# Tuning a nanobody against glucose-inhibited division protein B

Our target is glucose-inhibited division protein B from Halomonas.

Here is its sequence: MVVLALLALTACSDREEKVRQATLAVLVNQAEQLDGSRVATQGVVRHFEDPLHYWIEDEDLNRVEIFPHERIAPHLGETVRVVGVFEYSSAEGRRVTLESVEPIKTP

And here is the starting nanobody, numbered sequentially along the chain: EVQLVESGGGLVQAGGSLRLSCAASGRTLRFFDFGWFRQAPGKERTFVARIFSDDGSTYYADSVKGRFTISRDNAKNTVYLQMNSLKPEDTAIYYCAAPDVRMVRFDQTYWGQGTQVTVSS

This is the structural model for those sequences.
Amino acid sequence: MVVLALLALTACSDREEKVRQATLAVLVNQAEQLDGSRVATQGVVRHFEDPLHYWIEDEDLNRVEIFPHERIAPHLGETVRVVGVFEYSSAEGRRVTLESVEPIKTP
Amino acid sequence: EVQLVESGGGLVQAGGSLRLSCAASGRTLRFFDFGWFRQAPGKERTFVARIFSDDGSTYYADSVKGRFTISRDNAKNTVYLQMNSLKPEDTAIYYCAAPDVRMVRFDQTYWGQGTQVTVSS
């Protein structure tokens, strides 16, 4: 019975690790609460070269860095939907490590 | 450090014009985007216009497109918002913002103290 309960909890845990839909505003305003979560979000890909880094942003200046650079760089200037692990700390800021990225059409 | 000082606000009749200025001090403009935001009483601050540091392109909220023009003078470290055909709904405190494009992960954005624009009907 205990072994079956542990297996059931493991299966439920896998299903409960679904991707959270979150705007950039939510990621900025709830960064501590969302640290470590898998998220889906969207924004326009920007970069700066010195130092090299990429981020996505919305009109309200909400910004999240995107890693790895080789996965996001082809999308520079595009509006994209990204899925990945969101992390926040005072030392590293807000970032998403990509699991997937796709361009989306502007309405 | 960067300091932003807005000026040019005031009281104007509907249909009139105002030109806002945002004087930046401390750092060169090439490391910052610039934008104008506004906040009406009891409401959240909303986007008005941006000018991008990398290519100088401009972007506007739909509510001001065709009436407002953002520009900058790099020699004077000053960003402008020309506001034409003003409407009572444009009444707000207008803020200049300068997001640092080198330090995005720390979300370093400098804001001015704001300048009041009041449009009477």

Every structure and binding effect I describe is computed; none is measured.

## Trial 1

We begin in the binder's CDR3 loop, with V to Y at position 104 and T to M at position 109. V104 rests against target H53, W55 and R63, while T109 grazes target L61 and R63. Honestly, this mutant looks like a large step backward in predicted binding. No reliable complex emerges, so we keep the starting design. Tyrosine may be too bulky, but we cannot separate the two mutations.

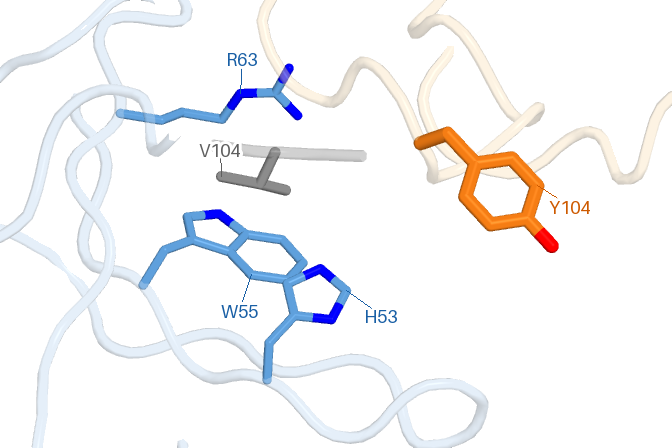
V to Y at position 104, laid onto the earlier pose, with the old side chain gray, the new orange, and target H53, W55 and R63 blue. The close-ups each come from a single predicted structure, whose polar contacts are dashed; the text counts only contacts that most of the models share.

## Trial 2

Next is T to I at position 109, again replacing that light touch on target L61 and R63. Taken on its own, it appears to favor predicted binding, and becomes the running best. Isoleucine settles against L61, probably a better partner for leucine than polar threonine. Elsewhere, binder R30 gains a salt bridge to target D50.

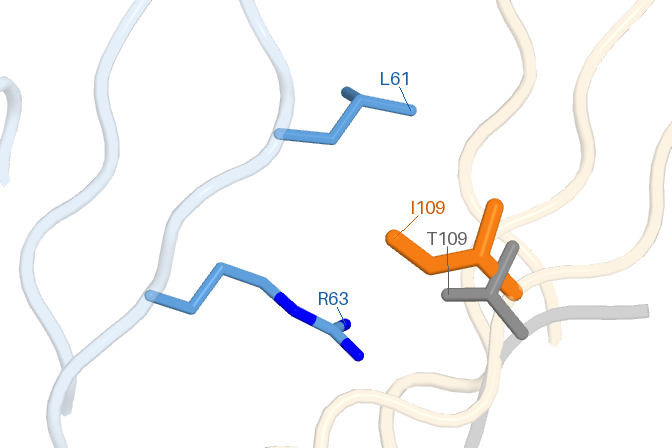
T to I at position 109, beside target L61 and R63.

## Trial 3

Now we pair D to L at position 33, in CDR1, with R to Y at position 105, in CDR3. D33 sits near the like-charged target E57; R105 forms a salt bridge with target E65 and contacts target residues E92 through R94. The predicted verdict: a badly impaired binder. There is no trustworthy pose, so losing arginine's bonds is only a possible cause.

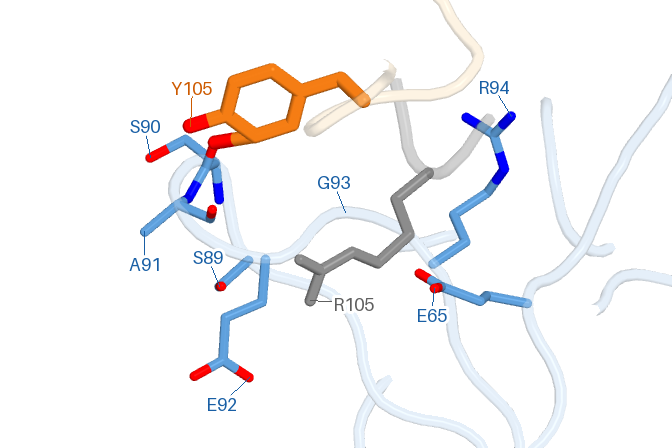
R to Y at position 105, near target E65, E92, G93 and R94.

## Trial 4

Consider F to Y at position 52, in CDR2, with R to K at position 102, in CDR3. F52 leans on target R46, and R102 brushes target F48 and H53. Against the running best, the predicted outcome is a gain, and we carry both forward. Y52 keeps R46 and adds packing and a hydrogen bond to target E57, while K102 makes only glancing contacts. The new hydroxyl is a tempting explanation, but either mutation could contribute.

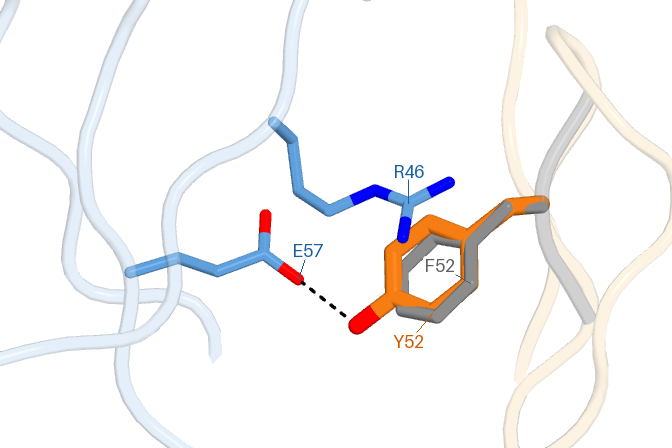
F to Y at position 52, with target R46 and E57.

## Trial 5

What about K to T at position 102? The lysine skims target F48, D50, P51 and H53. Honestly, the prediction looks like a wash, so lysine stays. Threonine lies against F48, perhaps making up for the light contacts it gives up.

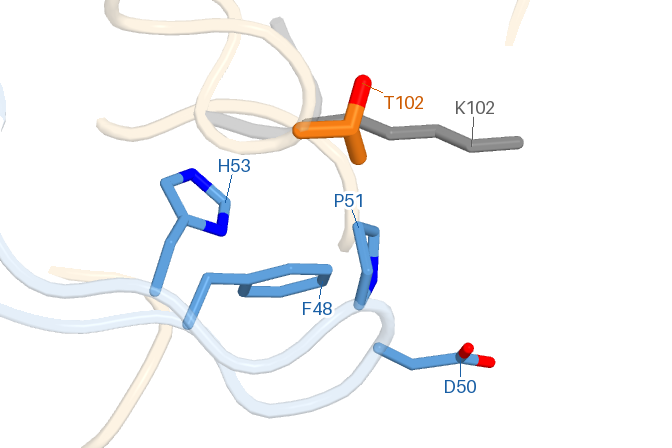
K to T at position 102, near target F48, D50, P51 and H53.

## Trial 6

Here we have F to L at position 31, in CDR1, and I to V at position 109. F31 meets target F48, and I109 meets target L61. Taken together, they appear to strongly disfavor predicted binding. L31 still reaches F48, but V109 only grazes target L61 and R63. Both side chains shrink, so looser packing at either could be responsible.

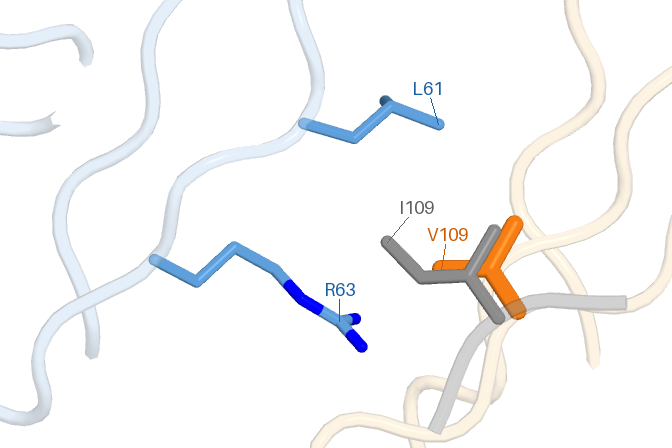
I to V at position 109, beside target L61 and R63.

## Trial 7

We go larger with I to Y at position 109, where isoleucine rests on target L61. The computed verdict: a much poorer binder. Tyrosine keeps L61 and hydrogen-bonds to the backbone of target D60, but binder F37 loses L61 and binder R50 loses its salt bridge to target E57. The ring seems to fit at its neighbors' expense.

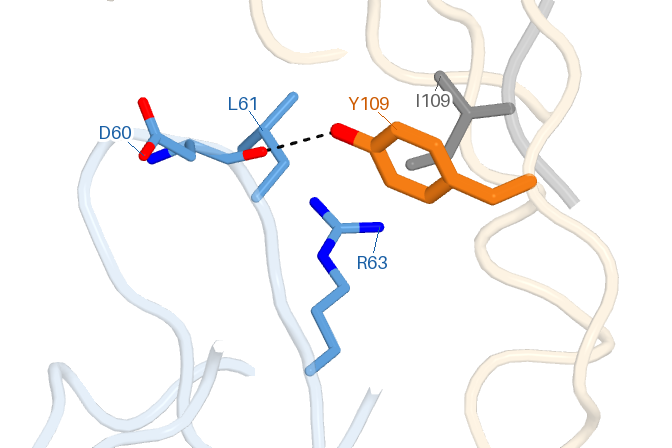
I to Y at position 109, with target D60, L61 and R63.

## Trial 8

Back in CDR2 comes Y to N at position 52. The tyrosine lies against target R46 and E57, hydrogen-bonding to the latter. Compared with the running best, the modelled outcome is a loss. Asparagine hydrogen-bonds to R46 but gives up E57, and binder D54 and D55 lose contacts too. It is probably too short to span both partners.

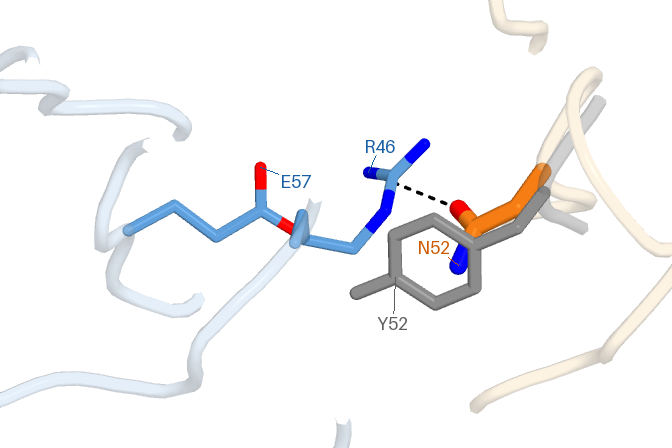
Y to N at position 52, with target R46 and E57.

## Trial 9

Nearby, we try R to W at position 50. This arginine makes a salt bridge with target E57 and touches target L61. Honestly, the mutant looks like a major predicted setback. No dependable pose remains, but I suspect a rigid, uncharged ring suits this acidic neighborhood poorly.

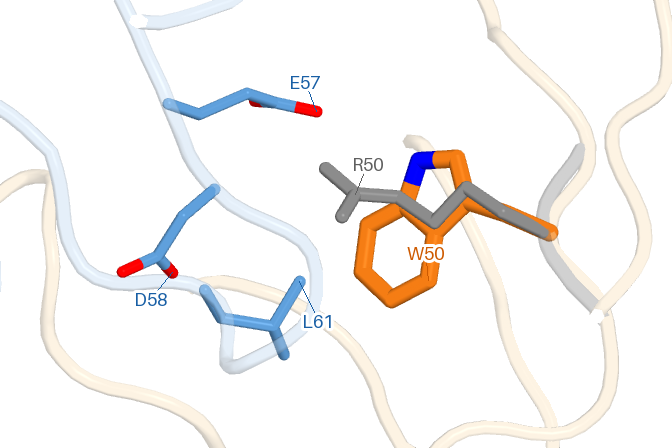
R to W at position 50, laid onto the earlier pose near target E57, D58 and L61.

## Trial 10

Then comes Y to D at position 52, replacing the ring that spans target R46 and E57. By itself, this appears to weaken predicted binding greatly. Aspartate forms a salt bridge with R46, but binder D54 loses its own, and the E57 hydrogen bond disappears. Another acid may simply compete for the same arginine.

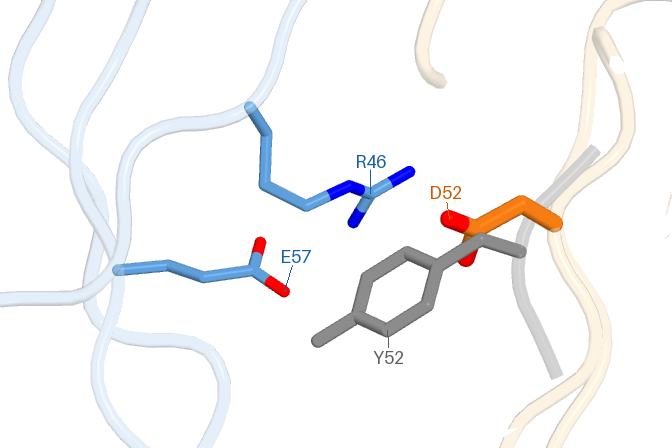
Y to D at position 52, with target R46 and E57.

## Trial 11

We return to CDR3 for F to I at position 106, where phenylalanine just brushes target S90 and A91. The predicted verdict: an equivalent binder, and we keep F106. Isoleucine makes no lasting contact, which suggests the ring contributes little here.

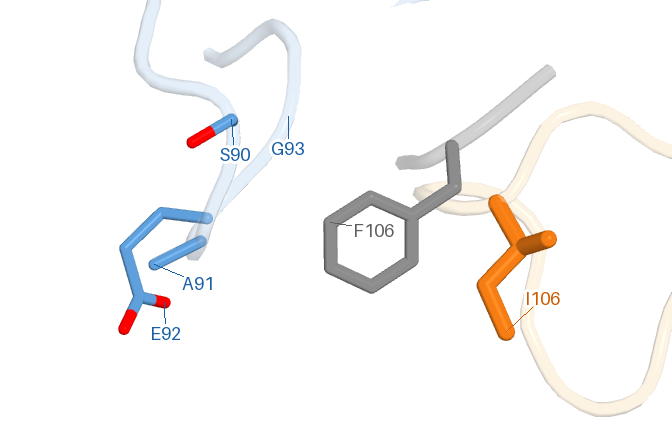
F to I at position 106, near target S90, A91, E92 and G93.

## Trial 12

Now take M to E at position 103, a CDR3 residue with no stable target contact. Relative to the running best, the computed outcome is a gain, and we adopt it. Glutamate only skims target P51 and H53, while binder V104 adds a contact with target E65. The loop may sit differently, but the contacts don't really explain this result.

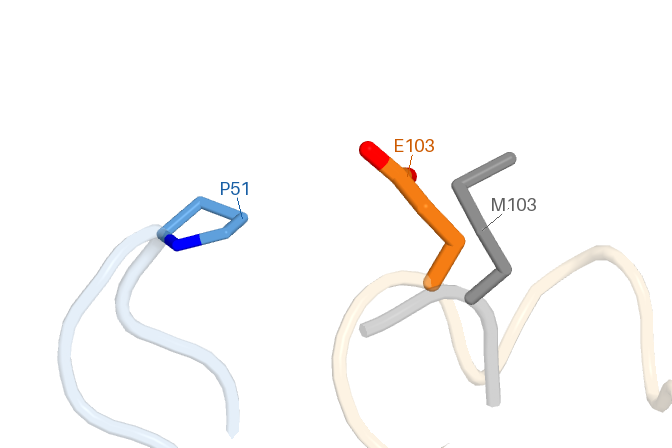
M to E at position 103, near target P51.

## Trial 13

Our next mutation is D to Y at position 100, whose backbone hydrogen-bonds to target R63. Honestly, this looks like a draw in the prediction, so aspartate stays. The backbone bond survives, probably explaining the tolerance, although binder R105 and D107 each lose a salt bridge.

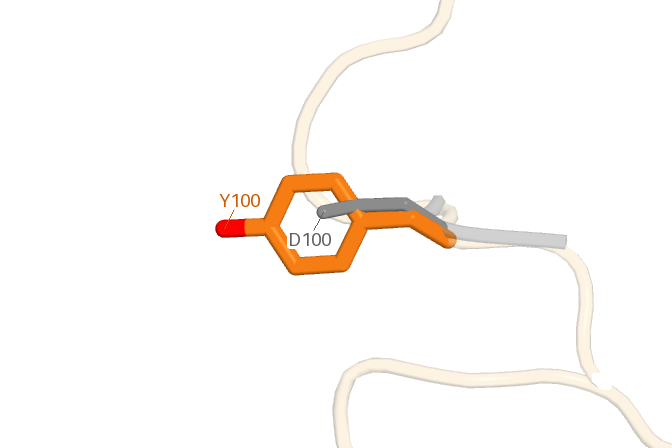
D to Y at position 100, with no target residue close enough to draw.

## Trial 14

With K to R at position 102, we restore the starting residue. In the running best, lysine now rests on target F48 and P51. Taken alone, the reversal appears to disfavor predicted binding. Arginine contacts only F48, but so does the tolerated threonine in trial 5, so losing P51 is an incomplete explanation. Perhaps arginine's broader tip fits less comfortably.

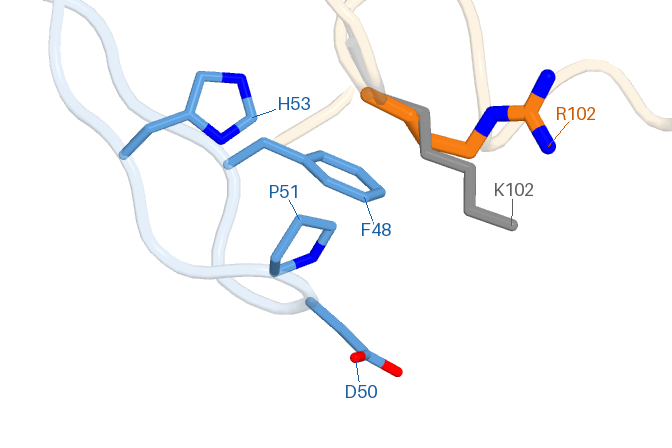
K to R at position 102, near target F48, D50, P51 and H53.

## Trial 15

This trial combines D to N at position 54 with V to G at position 101. In CDR2, D54 pairs with target R46 and hydrogen-bonds to target H47; in CDR3, V101 presses against target F48 and W55, its backbone bonding to target H53. The modelled verdict: an impaired binder. N54 makes just a hydrogen bond to R46, and glycine barely reaches the target. Lost charge, lost packing or both could matter.

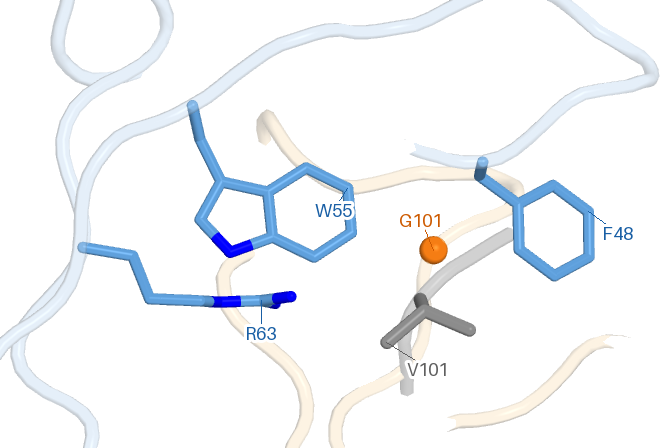
V to G at position 101, with target F48, W55 and R63.

## Trial 16

Another pair is Y to R at position 52 and R to Y at position 105. Y52 spans target R46 and E57, and R105 now forms a salt bridge with target E92. Against the running best, the predicted outcome is a heavy loss. No convincing pose emerges. Repulsion from R46 is plausible, as is the missing charge at 105, but neither is tested alone.

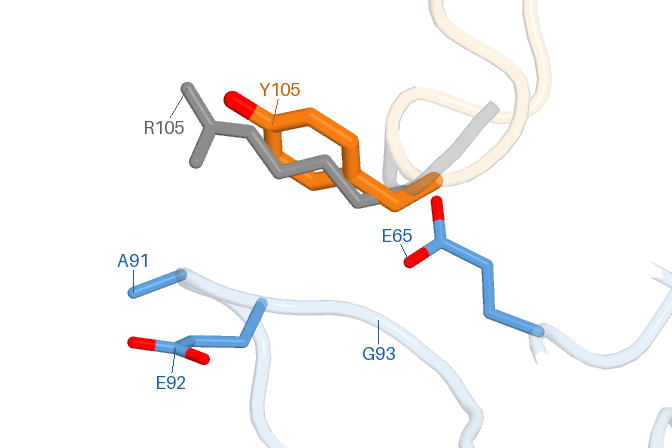
R to Y at position 105, near target E65, A91, E92 and G93.

## Trial 17

In CDR2 we make D to T at position 55, where aspartate forms a salt bridge with target R46. Honestly, this looks like a big step backward for predicted binding. Threonine finds no steady partner. Binder D33 picks up a bridge to R46, apparently without compensating, so the placement of the charge probably matters.

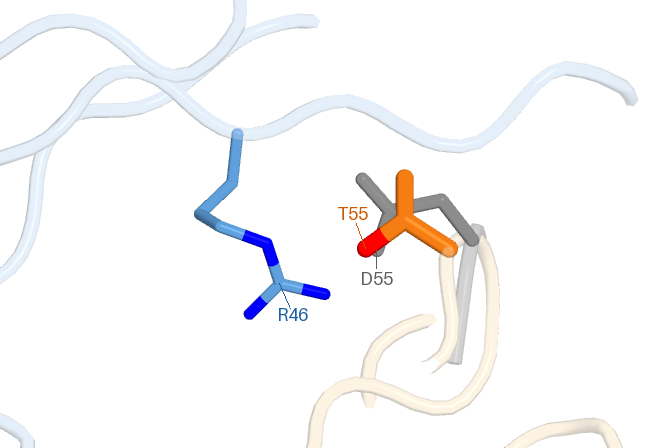
D to T at position 55, near target R46.

## Trial 18

How about V to P at position 104? Valine nestles among target H53, W55, R63 and E65. On its own, the mutation appears to reduce predicted binding. Proline retains only H53 and W55, and binder V101 loses its backbone hydrogen bond, suggesting that the constrained ring reshapes the loop.

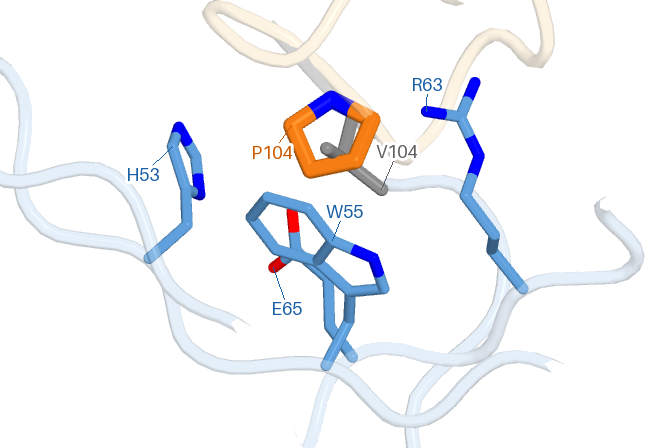
V to P at position 104, with target H53, W55, R63 and E65.

## Trial 19

Staying in CDR3, we combine V to P at position 101 with Q to L at position 108. V101 contacts target F48, W55 and H53; Q108 grazes target R63. The computed verdict: a severely impaired binder. Proline keeps F48 and the H53 bond but loses W55, while leucine still only grazes R63. Several CDR2 contacts vanish too, hinting at a wider shift that we cannot assign to either mutation.

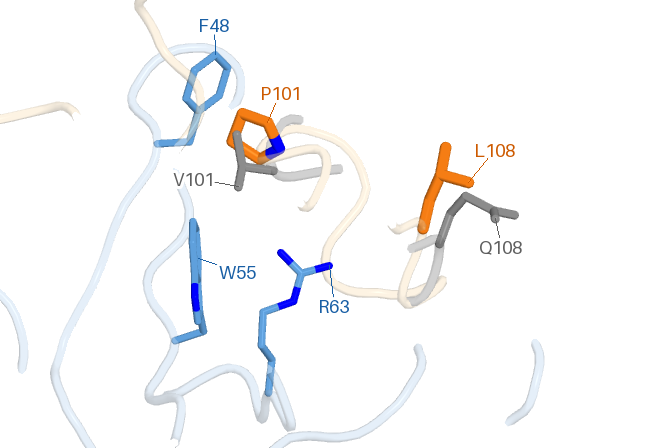
V to P at position 101 and Q to L at position 108, with target F48, W55 and R63.

## What this target wants

The overall best comes from trial 12 and is predicted to bind far better than the start, with a confidently modelled interface. It carries F to Y at position 52, R to K at position 102, M to E at position 103 and T to I at position 109.

Here is its sequence: EVQLVESGGGLVQAGGSLRLSCAASGRTLRFFDFGWFRQAPGKERTFVARIYSDDGSTYYADSVKGRFTISRDNAKNTVYLQMNSLKPEDTAIYYCAAPDVKEVRFDQIYWGQGTQVTVSS

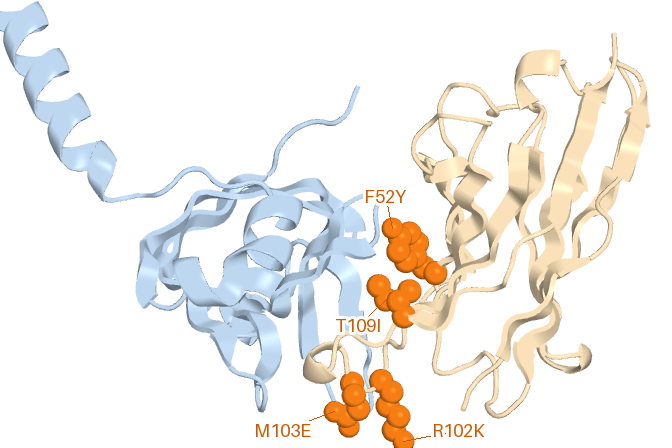
The final complex, with the target pale blue, the binder pale orange and the mutated side chains as orange spheres.

In CDR2, the predictions favor precisely placed polar groups: binder R50 facing target E57, binder D54 and D55 facing target R46, and a tyrosine at 52 spanning both target residues.

They also favor closely fitted hydrophobic side chains. Binder F31, V101 and V104 cover the target's aromatic patch of F48, H53 and W55, while binder I109 joins F37 and P99 around target L61. In the final model, binder R105 pairs with target E92, and binder D107 with target R63 and R94, though no trial isolates either. Lysine is preferred over arginine at binder position 102, and glutamate over methionine at 103, while 100 and 106 each tolerate the one replacement tried.

What the predictions discourage is shortening the side chain at 52, removing the acid at 55, putting large rings at 50 or 109, or placing proline at 104. Replacing V101 also looks risky, though we only see it in paired mutations.